Shaping a minibinder against a BFN domain

The starting design is a helical minibinder of 90 residues that lays its last helix against a BFN domain-containing protein from Methanosarcinales. The structures and outcomes described here are computational predictions, judged at the interface, and none is a measurement.

Target sequence: MANEEGVREVFVKGIFLVNMLGGTSPAVLLEDEDGLVIPIHIGQAEALSIDTVIRNETLPRPITHDLLVAILERMEVKIDSVFIDDKIDNIYYARLVLNDGGKHMEFDARPSDCIAIALRTGAHIMISEDLIISDAVSKDLLKGARSLSLY

Starting design: QSAKERLADLLERMREARDALAAENGVDPEDVTLDEIHENNPSLSFEELVDVAREAYRSGEISEEELAAEVDAAGFDPIVFISLRQYIRQ

Modelled complex:
Amino acid sequence: MANEEGVREVFVKGIFLVNMLGGTSPAVLLEDEDGLVIPIHIGQAEALSIDTVIRNETLPRPITHDLLVAILERMEVKIDSVFIDDKIDNIYYARLVLNDGGKHMEFDARPSDCIAIALRTGAHIMISEDLIISDAVSKDLLKGARSLSLY
Amino acid sequence: QSAKERLADLLERMREARDALAAENGVDPEDVTLDEIHENNPSLSFEELVDVAREAYRSGEISEEELAAEVDAAGFDPIVFISLRQYIRQ
Repeated sequence: MANEEGVREVFVKGIFLVNMLGGTSPAVLLEDEDGLVIPIHIGQAEALSIDTVIRNETLPRPITHDLLVAILERMEVKIDSVFIDDKIDNIYYARLVLNDGGKHMEFDARPSDCIAIALRTGAHIMISEDLIISDAVSKDLLKGARSLSLY
Repeated sequence: QSAKERLADLLERMREARDALAAENGVDPEDVTLDEIHENNPSLSFEELVDVAREAYRSGEISEEELAAEVDAAGFDPIVFISLRQYIRQ
């Protein structure tokens, strides 16, 4: 079976600007195949990185995620999947899983970085079912939501 | 007045302020932000909306789905619901 127990594949639905008590901040919305959507707050720089890939834009200079992917590609190291599978004190945590000739290595990483890398490499974005159960909303509740334009 | 009723009243007042600002500035109401509403109406803040929504949720008067429905009924972007949800769970 291609799926691991307790995880579910998600896809980037978009980046949306949300209100917070300290001001507005971007969130990436991740959708699974059943139409459940989980919002994850991210930083402005990471939102730009993700938005750039979604819109097929090329920046004049490579940003950090472009450089990281270029390094991995030159070293012939693949990223098969990233996992968002923990939440502590309202902060989501992720793991970046590299594959170097069949040898797997895991790194702790921010979900925003994992998503930015996954979009650039075609890696699957996986999230724990526990986080879906606790934090997801139906996409029907989000009909008409306006995605963030970072122009 | 219940917390749920106060939530609905606050959202209605915010919509009315939004629509007035949109007409005054010649813009689409959907383009008026919550920050702009607050800047022109000091009592209509996101912080107040959080406080009332949290009270209604903690008292059991609304569910998350009902909060989303209240936001939609008031004519606000569903992202406003996403903004509020993180705080009602705290």

On that last helix, binder P78, I79, F81 and I82 cover a hydrophobic surface that includes target F16, V18, P39, V137 and L142. Binder L34, F46, E47, S83 and Y87 gather around target N19, M20 and L21, where a strand runs into a loop. At the edges, binder E30 and D31 form salt bridges with target R146, and binder R89 pairs with target D135.

The first variant, I82M in the binder's last helix, is predicted to diminish binding. Isoleucine rests against target P39, V137 and L142, while methionine keeps only P39. A flexible, unbranched chain seems to fill this space less well.

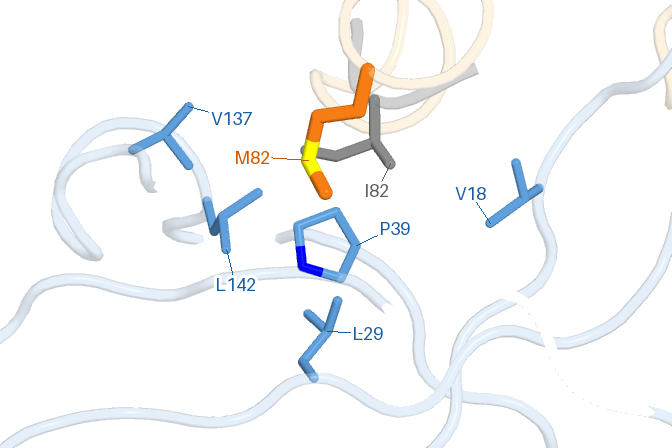
I82M beside target P39, V137 and L142, with the old side chain gray, the new one orange and target residues blue. Each close-up shows one of several predicted models, with close polar atoms joined by dashes; some don't hold up in repeat predictions, and the text doesn't count them.

With Y87I, near the end of the same helix, predicted affinity is much lower. The tyrosine lies against target M20 and L21 and hydrogen-bonds to the L21 backbone. Isoleucine has neither the ring nor the hydroxyl, and the variant finds no reliable placement.

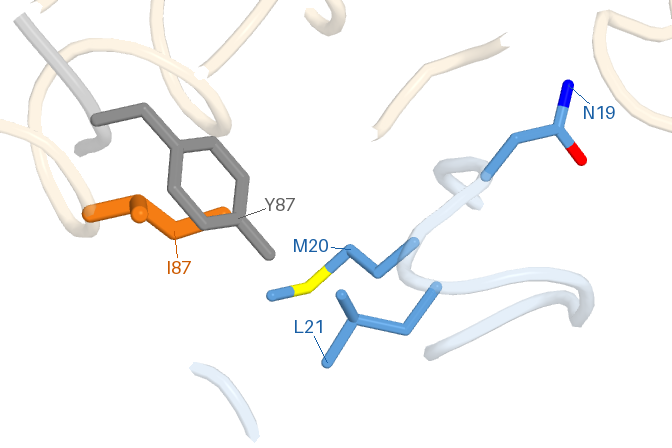
Y87I with target N19, M20 and L21.

One turn back, S83T has a strongly negative predicted effect. Serine sits against target N19 and hydrogen-bonds to its backbone. Threonine keeps the hydroxyl, yet the arrangement of the complex becomes uncertain, suggesting little room for even an extra methyl group.

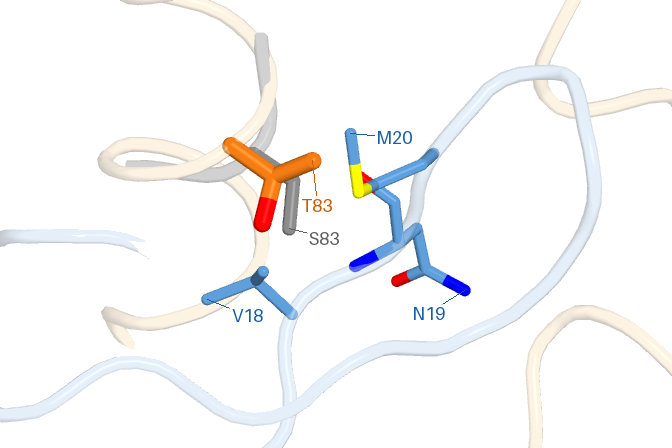
S83T laid onto the parent's pose, near target V18, N19 and M20.

S83F is expected to reduce affinity sharply. A bulky ring cannot supply the serine's hydrogen bond to target N19, and no dependable pose emerges, again consistent with a cramped site.

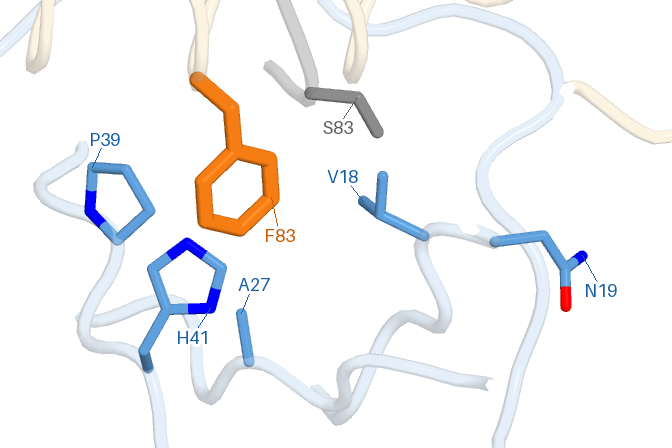
S83F among target V18, N19, P39 and H41.

Pairing E47A in the third helix with S83N is far inferior by the score. Alanine trims a side chain that leans on target L21, while asparagine is polar but larger than serine. The binder has no clear placement, and the effects of the two changes cannot be separated.

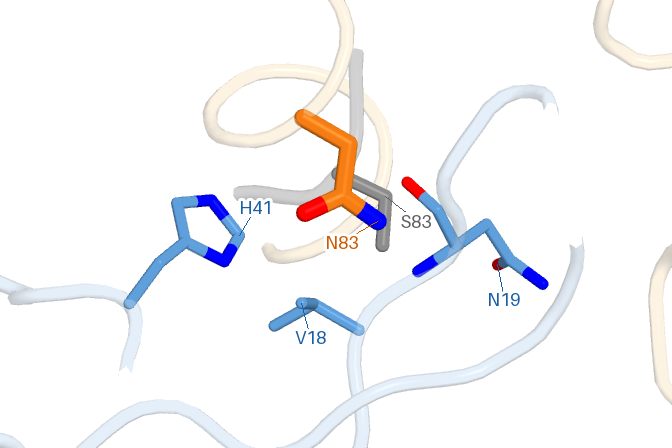
S83N beside target V18, N19 and H41.

E47G with Y87R is predicted to diminish binding greatly. Both original residues touch target L21. Glycine removes one side chain and may loosen its helix, while arginine replaces a flat ring with a flexible, charged chain. The resulting pose is too uncertain to interpret.

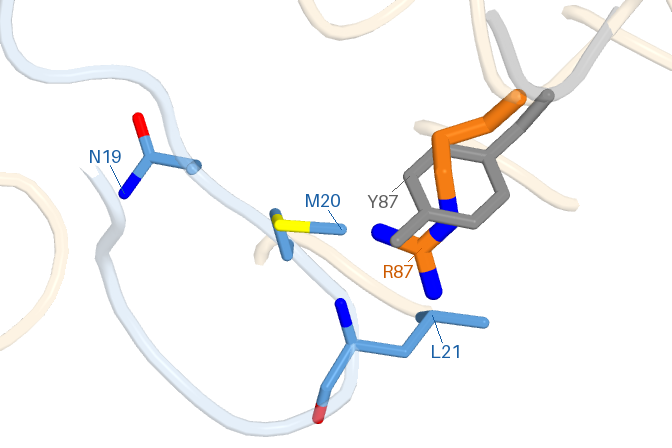
Y87R laid onto the parent's pose, with target N19, M20 and L21.

When Y87R comes with L34I in the second helix, predicted affinity is again much lower, with no trustworthy pose. Binder L34 normally rests on target N19. Its replacement may contribute, but the common thread with Y87I and the previous variant is the missing tyrosine.

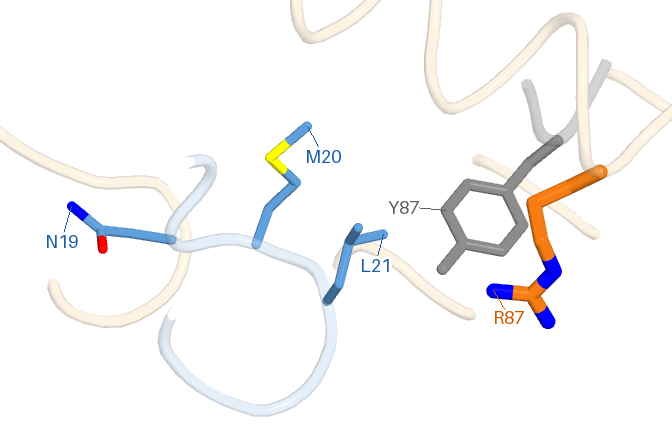
Y87R near target N19, M20 and L21.

F46L, in the third helix, is predicted to boost binding substantially. Leucine touches target N19, M20 and L21, just as phenylalanine does. The gains lie elsewhere, as binder A68 and F81 reach target L141 and binder D77 meets target A145. The binder may settle a little differently around the smaller side chain. This variant becomes the parent.

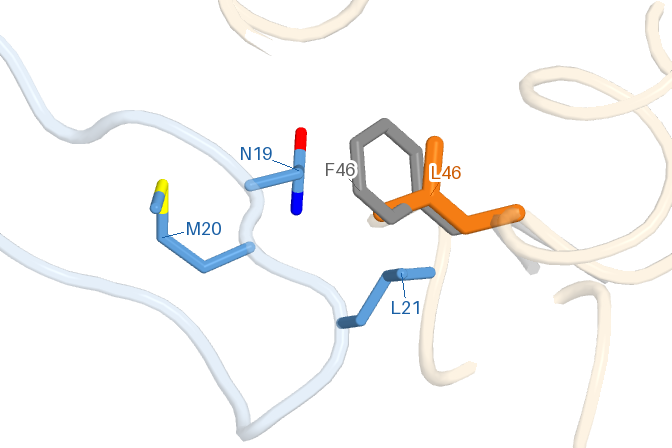
F46L against target N19, M20 and L21.

Next, E36D with L46F is superior to that parent by the score. Position 36, in the second helix, has no stable target contact with either acid, and the restored phenylalanine meets the same residues as leucine. Binder Q86 gains a hydrogen bond to the target N19 backbone, while binder I82 loses target V18. These shifts do not clearly explain the gain. Both changes carry forward, so the new parent differs from the start only by E36D.

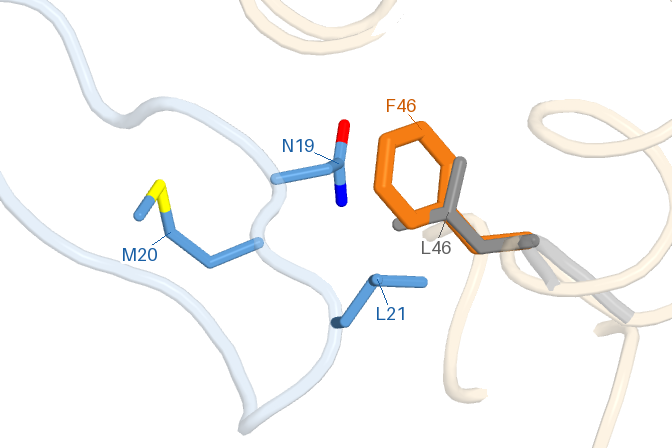
L46F against target N19, M20 and L21.

For E47F with I82M, the predicted effect is strongly negative. An aromatic ring replaces the glutamate beside target L21, and methionine replaces the isoleucine on target P39 and L142. No convincing pose remains. I82M is unfavorable alone in the starting design, but its share here is unknown.

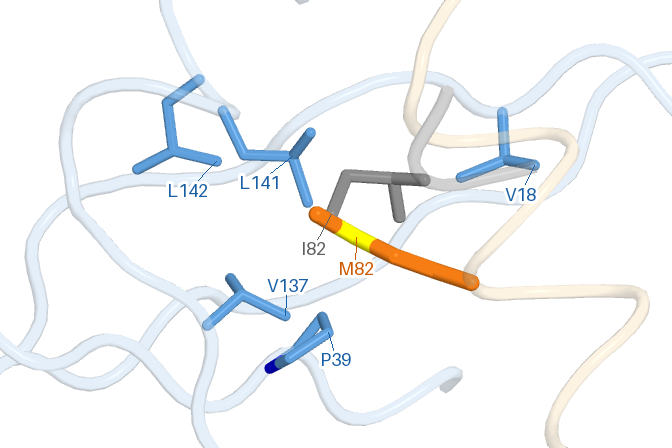
I82M with target P39, V137, L141 and L142.

D35L with R85F is expected to reduce affinity. In the second helix, binder D35 only grazes target T24, and leucine makes no lasting contact. In the last helix, phenylalanine keeps the arginine's packing on target V137 but cannot make its hydrogen bonds to the backbone of D135 and A136. Binder Q86 also loses target M20. The missing hydrogen bonds are a plausible cause, though neither change is tested alone.

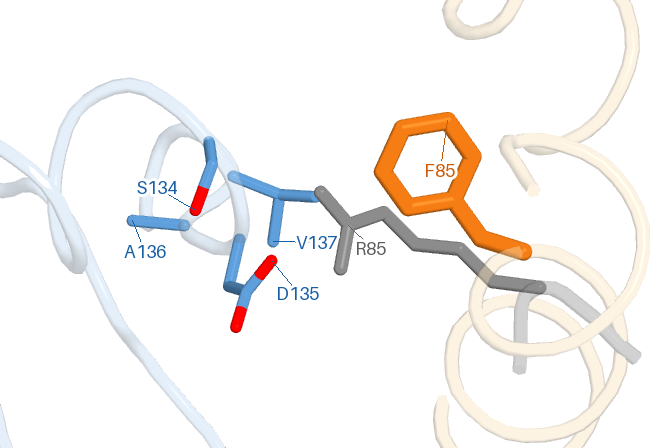
R85F beside target S134, D135, A136 and V137.

F81R, also in the last helix, gives much lower predicted affinity. Phenylalanine covers target V137 and L141. With arginine the binder adopts a different pose, placing the new positive charge near target R55. The original hydrophobic patch appears poorly suited to a charged group.

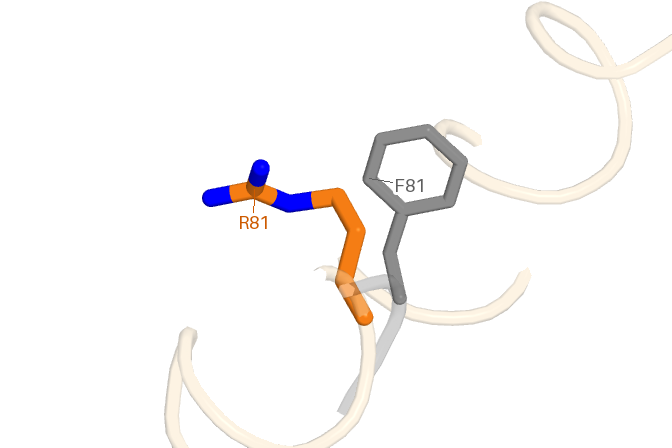
F81R with the old binder laid onto the new pose, where no target residue is close enough to draw.

I82W is predicted to diminish binding by a wide margin. Tryptophan keeps target P39 and L142 and adds L29, V37 and V137. However, binder Q86 loses its bond to target N19 and its packing on M20, and binder E30 no longer rests against target R146. Taken with methionine, this suggests that the site rewards isoleucine's compact shape more than reach.

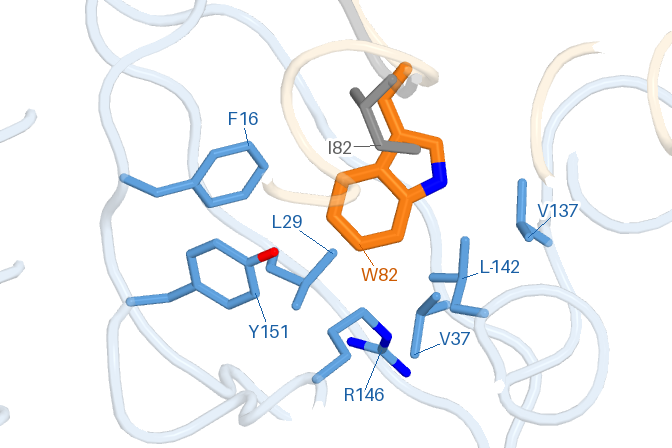
I82W among target L29, V37, V137 and L142.

Combining L34I with P78I is inferior by the score. Binder I34 only brushes target N19. Early in the last helix, proline fits against target L142, G144 and A145, whereas isoleucine contacts V37, V137 and L142. Binder E30 loses its salt bridge, hydrogen bond and packing with target R146, and binder R89 comes near the like-charged target K87. Either change could be responsible.

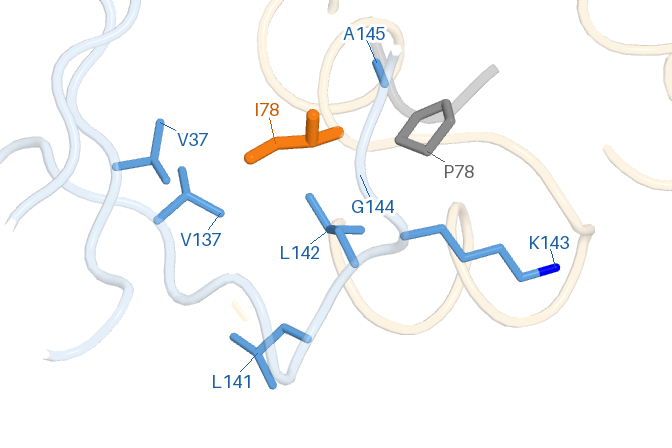
P78I with target V37, V137, L142, G144 and A145.

For L34H with D35T, both in the second helix, the predicted effect is heavily negative. Histidine stays against target N19 and adds a hydrogen bond to it, while threonine gives up the faint contact with target T24. Elsewhere, binder E30 loses its backbone hydrogen bond with target R146, and binder I79 loses target V18. The new bond apparently does not offset the wider disturbance.

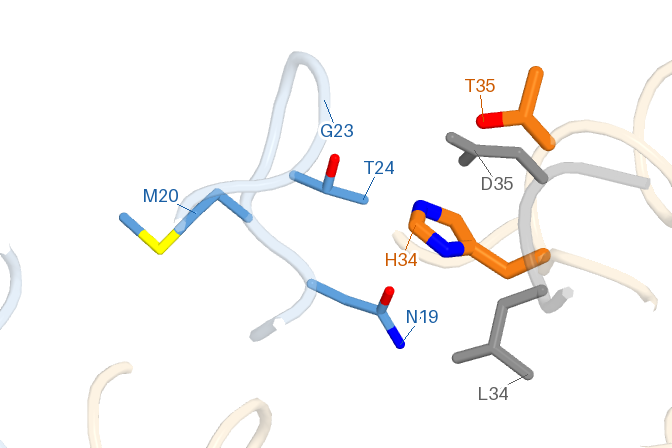
L34H and D35T near target N19, M20, G23 and T24.

S83F with Y87L is expected to reduce affinity greatly. These hydrophobic replacements remove the hydroxyls that reach the backbone of target N19 and L21. As with every other replacement at either position, the binder cannot be placed with confidence.

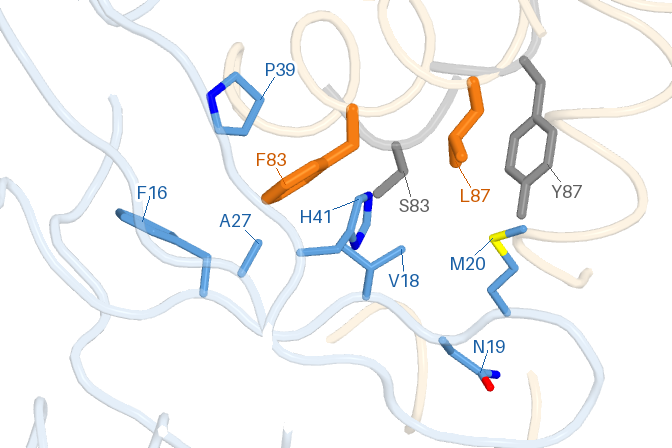
S83F and Y87L with target V18, N19, M20 and H41.

The best design overall is the parent produced by E36D with L46F, and its sequence is: QSAKERLADLLERMREARDALAAENGVDPEDVTLDDIHENNPSLSFEELVDVAREAYRSGEISEEELAAEVDAAGFDPIVFISLRQYIRQ

Its interface is confidently modelled, and it is far superior to the start by the score. Its only net change, E36D, makes no stable contact with the target, so any benefit is presumably indirect, and the contacts leave its size unexplained.

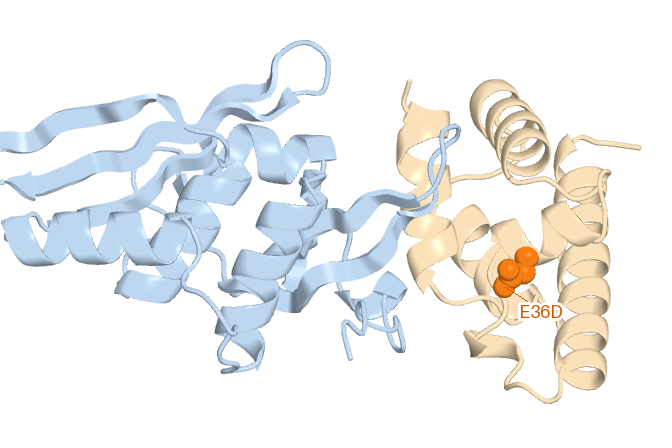
The final complex, with the target pale blue, the binder pale orange and the side chain changed by E36D shown as orange spheres.

For this target, the predictions favor an interface carried by the binder's last helix. They prefer the small serine at 83 and the tyrosine at 87, both hydrogen-bonded to the target backbone along N19 to L21. They also prefer a compact, branched isoleucine at 82 and a hydrophobic ring at 81 over target V137 and L141. Binder position 46 accepts either leucine or phenylalanine, and aspartate is favored at 36.

On weaker evidence from paired changes, the predictions favor keeping binder L34, E47, P78 and R85, along with the contacts between binder E30 and target R146. They argue against extra bulk at 82 or 83, a positive charge at 81, and loss of the tyrosine at 87, and they show that a new local contact can come at the expense of the surrounding fit.